Shaping a nanobody against a Lysobacter protein

The target is a carboxypeptidase regulatory-like domain-containing protein from Lysobacter, and the sequence used may be just one domain of it. Its site spans strand residues, including Glu38, Ser40, His70, Val72 and Lys84 to Ala87, together with loop residues Val42 and Asp77 to Pro83.

Target sequence: MKRSIFAVAAFSLLAFSAQAQQSAGNLMGYNKPGDTVEVSGVGTGYHREITVEAETGKWMIRQVPIGTYHIVVKHADGTADAPKGIAVKAGTTARIK

Starting nanobody: QVQLQESGGGLVQPGGSLRLSCAASGRTSGILYISWFRQAPGKEREFVAVARWRGGSAFYADSVQGRFTVSRDDAKNTVYLQMNSLKPEDTAVYYCAILSLNSALGFHPYWGQGTQVTVSA

Predicted starting complex, target first:
């Protein structure tokens, strides 16, 4: 039971320009292992997909620029949950229900 | 602003097929996803399908997986919902929708007016 984690914020920080100068927060949630969480920033071009790998279903994306995001949780069988919107605020962790 | 117009609804027998259209006009450049929802009498609006506005695959609610398919004509800013193997339970007003951001009001869906689909026994 080491580090069952986590998509690695470090690599995704090729996001451009002044990332160090912009406030960021985290996104997290619990979904079924094997689900894909697609995150798209409104008006920013931010786009990320992660696969839920942890047996607990926990996932987290760190260093997400502040802003508003569309979230689509897609299941391996081709189904999905209804799309959601969520705001990321500086220094917070926003939890997807 | 964007305008959404659904069309293609009608009366069909069980087992039949219909293709719905959702034409978007106006300010479409900010759309990321387009979704289909439906509302049967006396019920809450129910998610049917979601697709990226440009490119990518579509994903479906459990109740329609395998029977409904989303396709697009990007040149016409139009998304289609092909509905096969229709059942009486599919009777509803069908809406296309986008999720829109208004910085004063936060995050909210924008709907077309809907198109009636009736599957008669």
């Amino acid at each position: 039971m080491k580090r069952s984690i986590f998509a690695v914020a470090a690599f995704s920080l090729l996001a451009f320009s002044a990332q160090a100068q912009q406030s960021a927060g985290n996104l997290m949630g619990y979904n079924k292992p094997g689900d894909t969480v697609e995150v798209s920033g409104v008006g920013t071009g931010y786009h990320r997909e992660i696969t839920v790998e942890a047996e607990t279903g926990k996932w987290m994306i760190r260093q997400v620029p502040i802003g508003t995001y569309h979230i689509v949780v897609k299941h391996a069988d081709g189904t999905a949950d209804a799309p959601k919107g969520i705001a990321v605020k500086a220094g917070t962790t926003a939890r997807i229900k | 602003q964007v305008q959404l117009q659904e069309s293609g609804g009608g009366l069909v027998q069980p087992g039949g097929s219909l293709r719905l259209s959702c034409a978007a006009s106006g300010r479409t450049s900010g759309i990321l996803y387009i979704s289909w929802f439906r509302q049967a009498p006396g019920k809450e609006r129910e998610f049917v399908a979601v697709a990226r506005w440009r490119g990518g695959s579509a994903f479906y609610a459990d109740s329609v997986q395998g029977r409904f398919t989303v396709s697009r004509d990007d040149a016409k800013n139009t998304v289609y919902l092909q509905m096969n193997s229709l059942k009486p339970e599919d009777t509803a007003v069908y809406y296309c929708a986008i999720l829109s951001l208004n910085s004063a009001l936060g995050f909210h869906p924008y709907w077309g007016q809907g198109t009636q689909v009736t599957v008669s026994a």

Residues are numbered sequentially along each chain, not by an antibody scheme. Every structure and every effect on binding here is computed, not measured.

At the start, the binder's CDR1 and CDR2 loops meet the target's Glu38 through Tyr33 and Arg52, while Leu99, Leu101 and Phe107 of CDR3 lie against the target's strands and Val42. The binder's Phe47, Phe59, Tyr60 and Gln65 line the target's long loop. All mutations are in the binder, and each variant is built on and compared with the incumbent, the best design so far.

1. What does His108→Lys do in CDR3? It is predicted to diminish binding sharply. His108 has no steady contact with the target, yet with lysine the binder cannot be placed reliably. The contacts do not explain this, and the starting design stays.

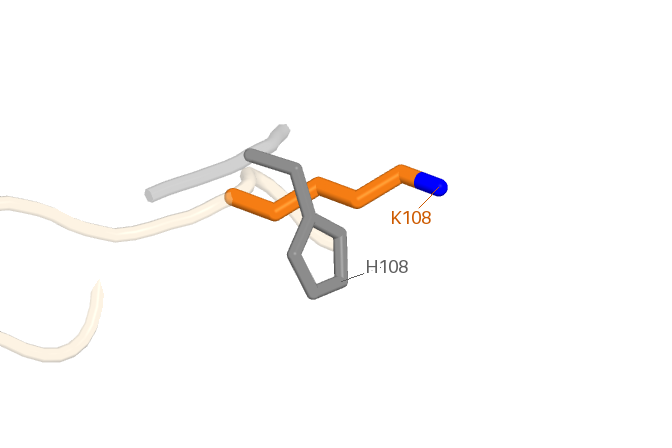
His108→Lys overlaid on the earlier pose, with no target residue near enough to draw; close-ups show old side chains in gray, new ones in orange and target residues in blue. Each close-up shows one of several predicted models, with close polar atoms joined by dashes; only those that persist from model to model count as bonds in the text.

2. How does CDR3 respond to Leu99→His + Leu101→Gln + Phe107→Gln? The variant underperforms badly in silico. The original side chains cover the target's His70, Val42, Thr68 and Gly85, and with polar replacements no dependable complex emerges. Losing so much hydrophobic surface may be the cause, but no single mutation can be blamed.

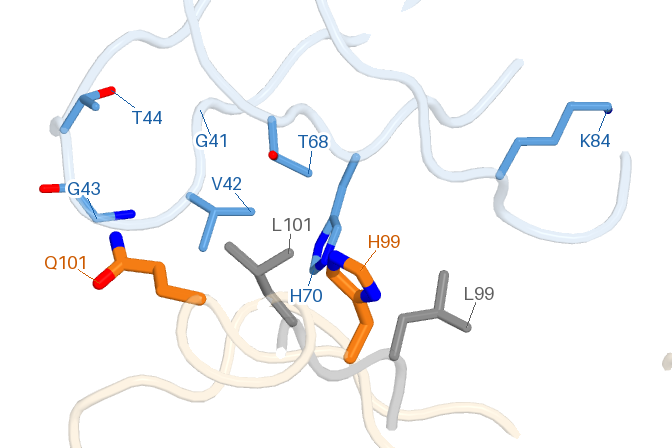
Leu99→His + Leu101→Gln overlaid on the earlier pose, near target Val42, Thr68, His70 and Lys84.

3. What about Leu32→Ile + Ala104→Gly, in CDR1 and CDR3? This variant is predicted to bind much more tightly and becomes the incumbent. Leu32 rests only on the target's His70, whereas Ile32 also reaches Ser40 and Val42. The binder's Val50 now meets target Val72, and its Arg52 gains a hydrogen bond to Ser40. Position 104 has no steady contact either way, but glycine could let the loop settle differently, so the credit cannot be divided.

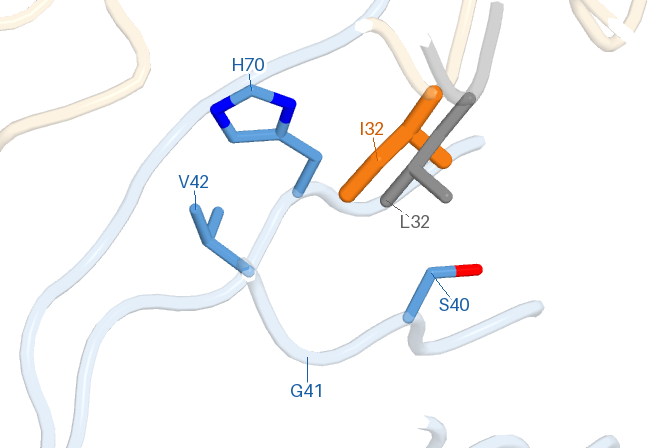
Leu32→Ile beside target Ser40, Gly41, Val42 and His70.

4. Next, where does Val50→Phe + Arg52→His + Leu99→Ile lead? To far weaker predicted binding. Arg52 forms a salt bridge with the target's Glu38 and a hydrogen bond to Ser40; the shorter, mostly neutral histidine keeps only a hydrogen bond to Glu38. In CDR2, Phe50 trades the target's Pro83 for Lys74 and Ala80, while in CDR3 Ile99 loses Lys84. CDR1 also lets go of Ser40 and Val42, suggesting a broadly disturbed fit.

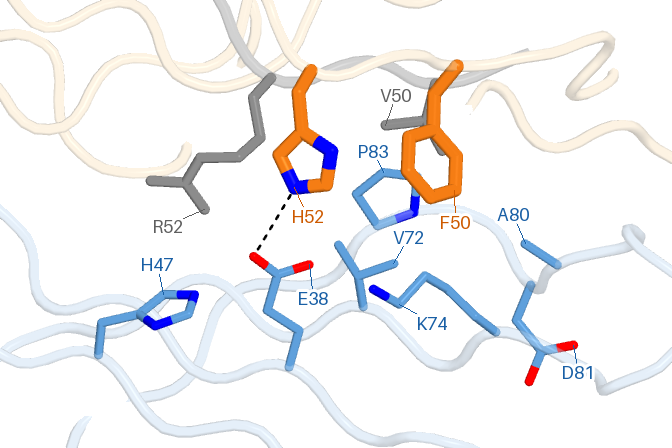
Val50→Phe + Arg52→His with target Glu38, Val72, Lys74, Ala80 and Pro83.

5. What follows from Tyr33→Pro + Leu99→Ile + Ser103→Arg? A large drop in silico, with no trustworthy binding mode. Tyr33 hydrogen-bonds to the target's Glu38 and Ser40 and lays its ring against His70 and Val72. Proline has neither the hydroxyl nor the reach, although the CDR3 mutations, one putting a bulky arginine by target Thr68, may also contribute.

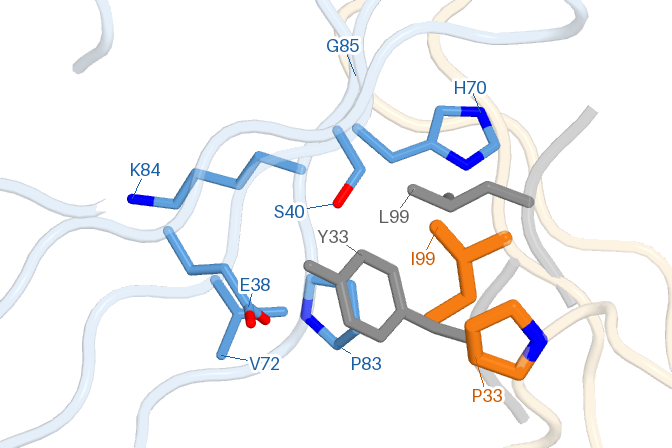
Tyr33→Pro + Leu99→Ile overlaid on the earlier pose, near target Glu38, Ser40, His70 and Pro83.

6. And Tyr33→Arg by itself? Predicted binding falls steeply. Arginine might in principle pair with the target's Glu38, but the modelled binder finds no reliable position. This isolates position 33, and suggests that positive charge cannot stand in for a flat ring tipped with a hydroxyl.

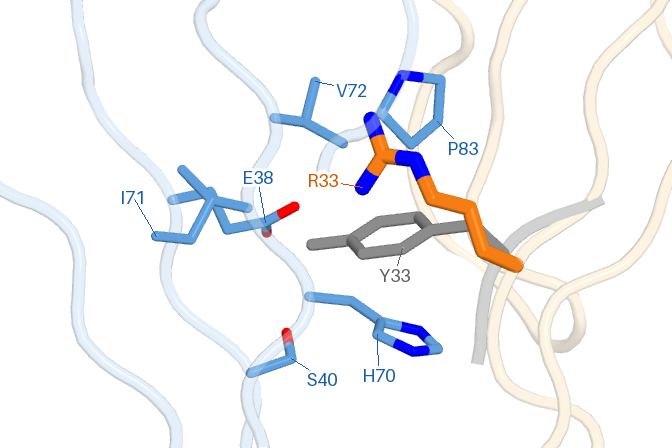
Tyr33→Arg overlaid on the earlier pose, facing target Glu38, Ser40, His70 and Val72.

7. How does Ser35→Pro + Leu99→Ser + Phe107→Tyr compare? It underperforms by a wide margin in silico. Pro35, in CDR1, firms up a faint contact with the target's Pro83, and Tyr107 shifts from Thr68 and Ile86 toward His70 and Lys84. Ser99 hydrogen-bonds to target His70 but gives up leucine's nonpolar contact with His70, Pro83 and Lys84. The binder's Tyr33 also loses Ser40, so the new contacts apparently fail to repay the losses.

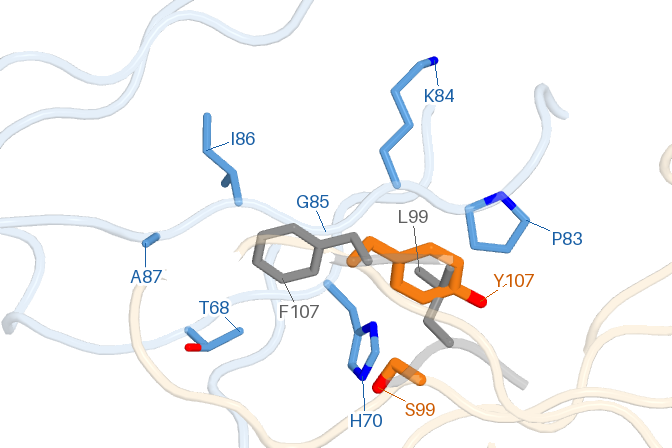
Phe107→Tyr + Leu99→Ser along target Thr68, His70 and Pro83 to Ala87.

8. Suppose the mutations are Tyr33→Leu + Arg52→Tyr + Phe107→Met? The variant is predicted to bind much more weakly. Leu33 still touches the target's His70 and Val72, and adds Pro83, but cannot hydrogen-bond to Glu38 or Ser40. Tyr52 reduces the Glu38 salt bridge to a hydrogen bond, and Met107 only grazes target Gly85. The thinned polar network is a plausible cause.

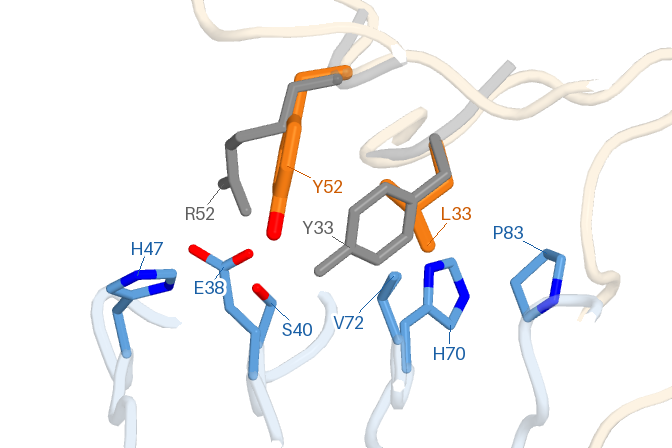
Tyr33→Leu + Arg52→Tyr with target Glu38, Ser40, His70, Val72 and Pro83.

9. What happens with Tyr33→Arg + Phe107→Asn? Modelled binding is greatly diminished, and the binder has no well-defined place on the target. Arg33 alone does the same, so we learn little about Asn107 except that it offers no rescue.

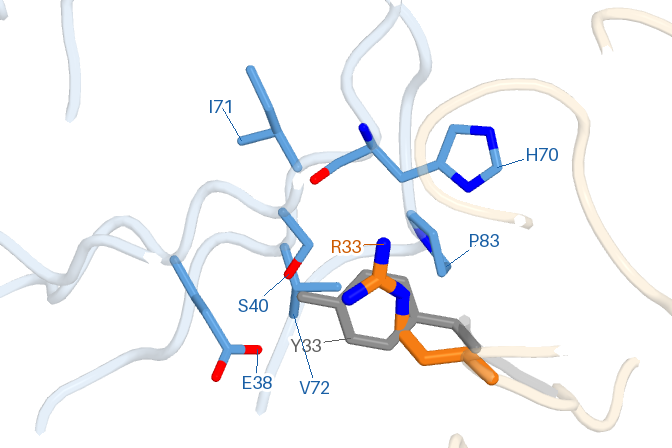
Tyr33→Arg overlaid on the earlier pose, beside target Glu38, Ser40, His70 and Val72.

10. How about Ile32→Leu + Ser103→Gly + Gly104→Asp? This one falls far behind in silico. Leu32 keeps isoleucine's target partners, Ser40, Val42 and His70, so that reach is not unique to isoleucine. Gly103 loses target Thr68, the binder's Val50 loses Val72, and Asp104 finds no steady partner. These modest changes hardly explain so large a drop; altered CDR3 shape is one possibility.

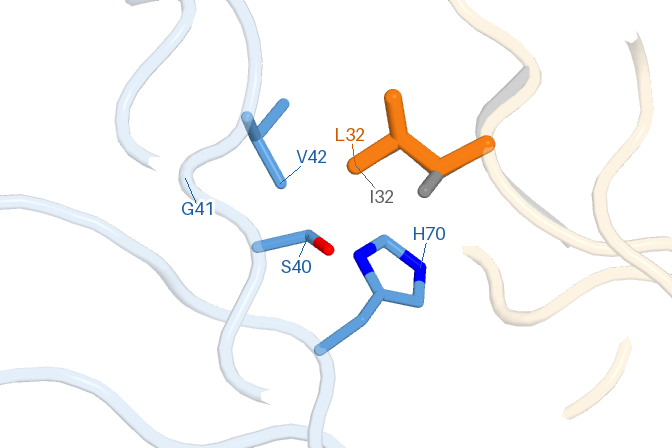
Ile32→Leu next to target Ser40, Gly41, Val42 and His70.

11. What is the effect of Ile32→Phe + Ser100→Lys? It is predicted to diminish binding greatly. Phe32 misses the target's Val42, and Lys100 in CDR3 loses the backbone hydrogen bond that Ser100 makes to His70. The binder's Phe107 picks up His70, but its Tyr33 and Arg52 both loosen their hold on Ser40. Larger side chains may be prying this region apart.

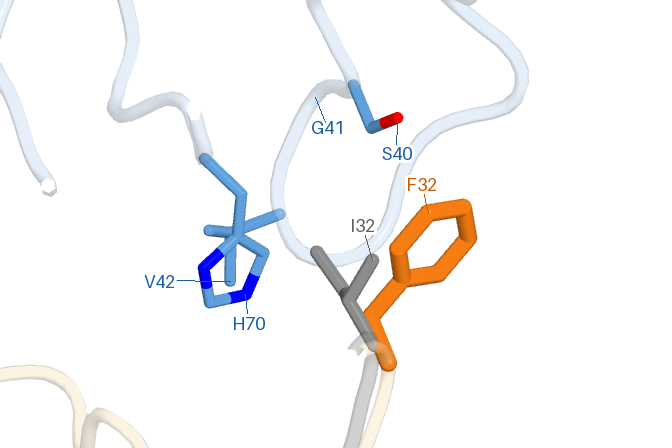
Ile32→Phe against target Ser40, Gly41, Val42 and His70.

12. And if we make Ile32→Tyr + Arg52→Gln + Ser100→Asp? The variant underperforms heavily in silico, yielding no credible complex. Tyrosine adds bulk by the target's Val42, glutamine cannot form a salt bridge with Glu38, and aspartate brings charge near His70. Any of these could be responsible.

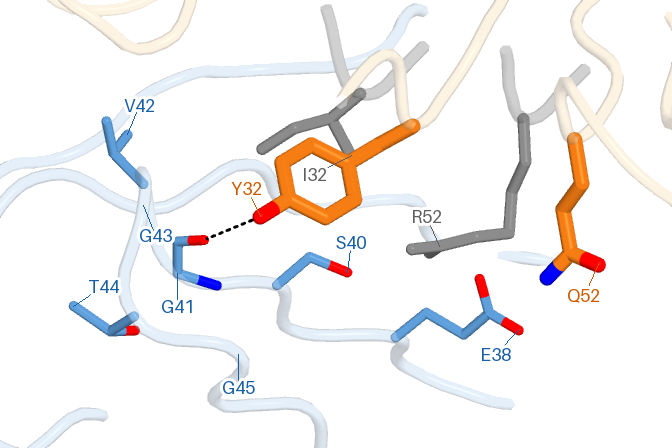
Ile32→Tyr + Arg52→Gln with target Glu38, Ser40, Gly41 and Val42.

13. What comes of Tyr33→Asn + Phe59→Tyr? Much weaker predicted binding, with the binder's placement uncertain. Asparagine is probably too short to span the target's Glu38 and Val72 as tyrosine does. Phe59, in CDR2, nestles against target Lys74 and Gly78 to Ala80, and the effect of adding a hydroxyl there cannot be separated out.

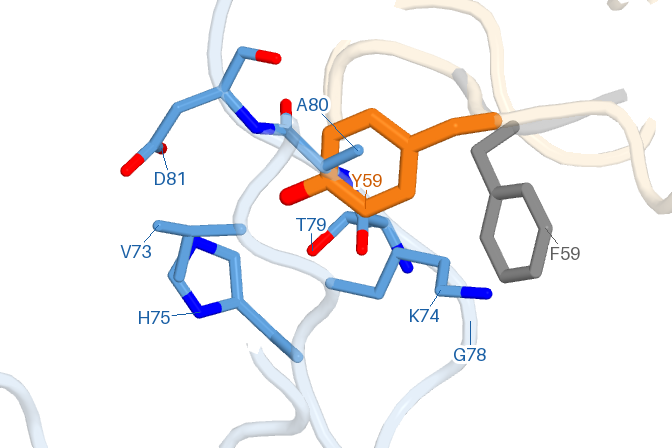
Phe59→Tyr overlaid on the earlier pose, by target Lys74, Gly78, Thr79 and Ala80.

14. How does the binder take Ile32→Lys + Arg52→Lys + Ser103→Gln? It is predicted to bind far more weakly and adopts no convincing orientation. Lys52 keeps the charge but lacks arginine's forked tip, which suits engaging the target's Glu38 and Ser40 together. Lys32 puts charge beside nonpolar target Val42, and Gln103 adds length near Thr68. Their individual costs are unknown.

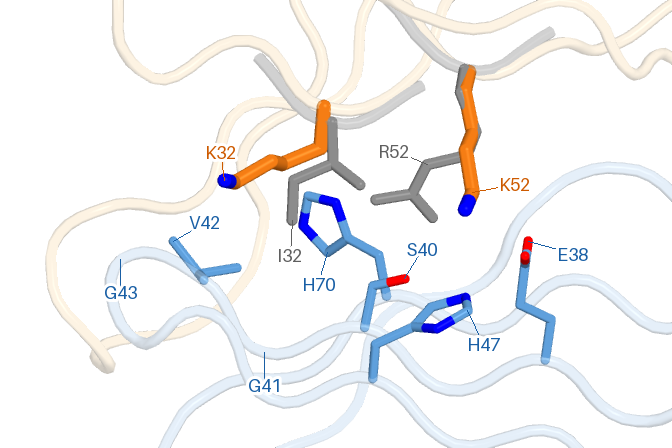
Ile32→Lys + Arg52→Lys overlaid on the earlier pose, near target Glu38, Ser40, Val42 and His70.

15. Where does Tyr33→Gln + Phe59→Asn + Leu101→Arg leave us? Far below the incumbent in silico. The binder docks differently: Gln33 moves to the target's Gly41 backbone and Val42, and Asn59 leaves the Lys74 region for Pro83 to Gly85. Arg101 loses leucine's contact with target Val42 and gains nothing steady. Fresh hydrogen bonds in another pose need not mean a better interface.

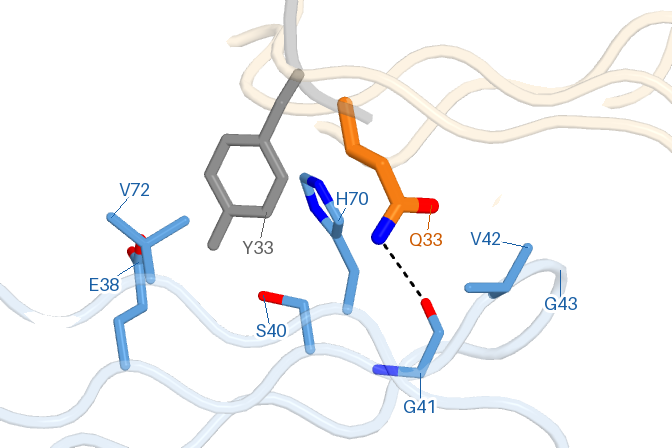
Tyr33→Gln with target Glu38, Ser40, Gly41, Val42 and His70.

16. What does Phe107→Gln do on its own? It is predicted to boost binding, and the variant becomes the incumbent. Phenylalanine touches the target's Thr68, Gly85 and Ile86, while glutamine keeps only Gly85, and the binder's Ile32 slips off His70. Fewer contacts do not explain a gain; perhaps a slimmer, polar side chain sits more comfortably here. In hindsight, the two leucine mutations become the likelier culprits in variant 2, though its background differs.

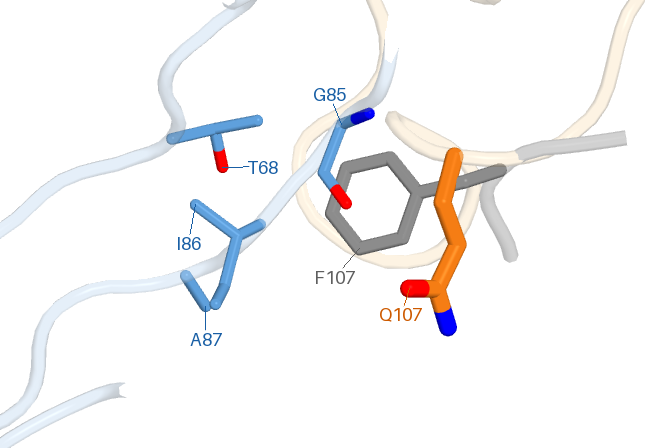
Phe107→Gln beside target Thr68, Gly85, Ile86 and Ala87.

17. What of Leu105→Gly + Gln107→Thr + Pro109→Tyr, all in CDR3? The variant outperforms the incumbent in silico and replaces it. Thr107 leans on the target's Lys84 and hydrogen-bonds to the Gly85 backbone. Where Pro109 has no steady contact, Tyr109 rests against target Pro83 and hydrogen-bonds to its backbone. Gly105 brushes target Ile86 and Ala87, which leucine does not. Together they seem to fit CDR3 to this strand's exposed backbone, though none is tested alone.

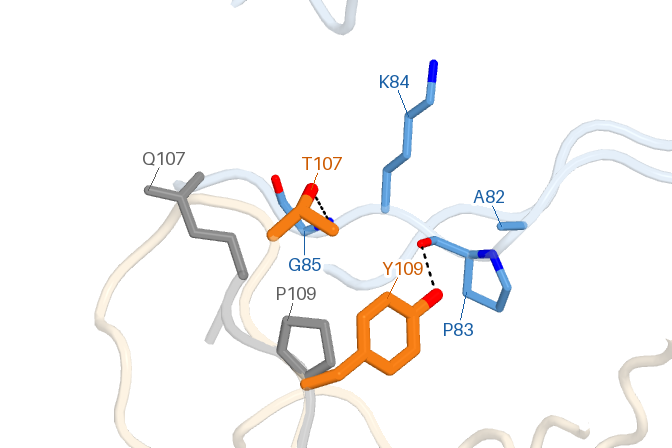
Gln107→Thr + Pro109→Tyr along target Ala82, Pro83, Lys84 and Gly85.

18. With CDR3 remodelled, what does Tyr33→Lys do? It is predicted to diminish binding severely, leaving no reliable docking. Like arginine, lysine offers charge toward the target's Glu38 but no ring for His70 and Val72. The new CDR3 contacts apparently cannot compensate.

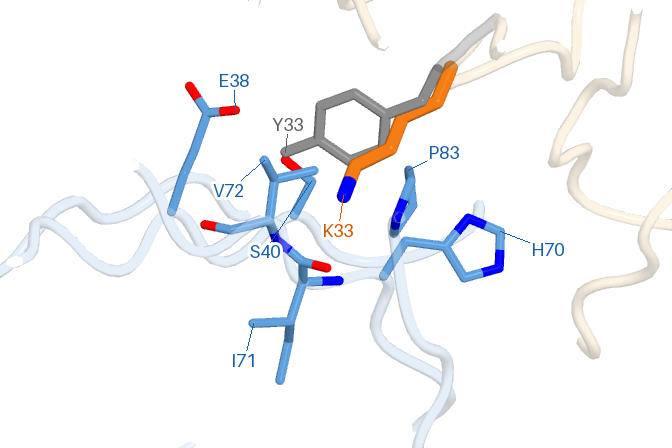
Tyr33→Lys overlaid on the earlier pose, facing target Glu38, Ser40, His70 and Val72.

19. How does Tyr33→Met + Phe59→Tyr + Thr107→Phe fare? It underperforms markedly in silico, with no settled arrangement on the target. Methionine cannot reproduce tyrosine's hydrogen bonds to target Glu38 and Ser40, and Phe107 removes threonine's hydroxyl near Gly85. Tyr59 again accompanies a mutation at position 33, so its own effect stays unknown.

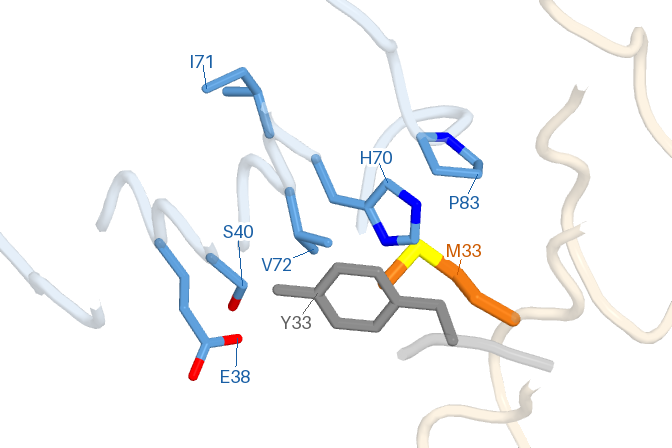
Tyr33→Met with target Glu38, Ser40, His70, Val72 and Pro83.

The best design overall is variant 17, carrying Leu32→Ile + Ala104→Gly + Leu105→Gly + Phe107→Thr + Pro109→Tyr. Its interface is modelled with confidence, and it is predicted to bind much more tightly than the start.

Final nanobody: QVQLQESGGGLVQPGGSLRLSCAASGRTSGIIYISWFRQAPGKEREFVAVARWRGGSAFYADSVQGRFTVSRDDAKNTVYLQMNSLKPEDTAVYYCAILSLNSGGGTHYYWGQGTQVTVSA

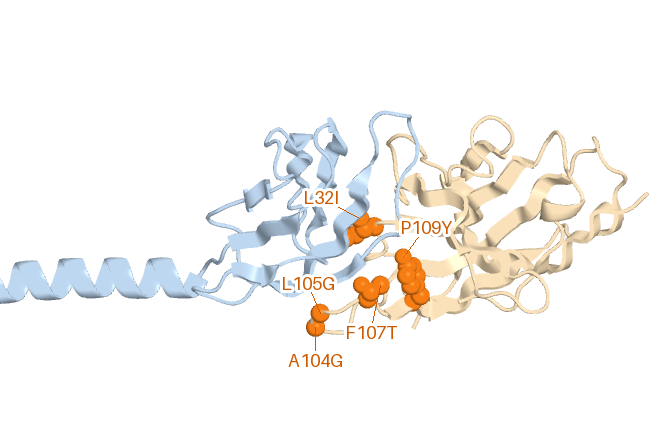
The final complex, with the target pale blue, the binder pale orange and side chains that differ from the start as orange spheres.

So what does this target want? The predictions most clearly favor tyrosine at binder position 33, bonding to the target's Glu38 and Ser40 while covering His70 and Val72. They also favor Arg52 for the Glu38 salt bridge, aliphatic side chains at 32, 50, 99 and 101, and a small Ser100 by target His70, although this evidence comes from combined mutations. The binder's Phe47 and Phe59 supply aromatic surface for the target's long loop, with Tyr60 and Gln65 bonding to its backbone.

Along the target's Pro83 to Gly85, the predictions favor a flexible, partly polar CDR3: glycines at 104 and 105, a Gly106 that pairs backbone to backbone with Gly85, threonine or glutamine at 107, and tyrosine at 109. They argue against replacing Tyr33, even with a charge complementary to Glu38, and against lysine at 108. More tentatively, they disfavor aromatic or charged residues at 32, giving up Arg52, and making the leucines at 99 and 101 polar.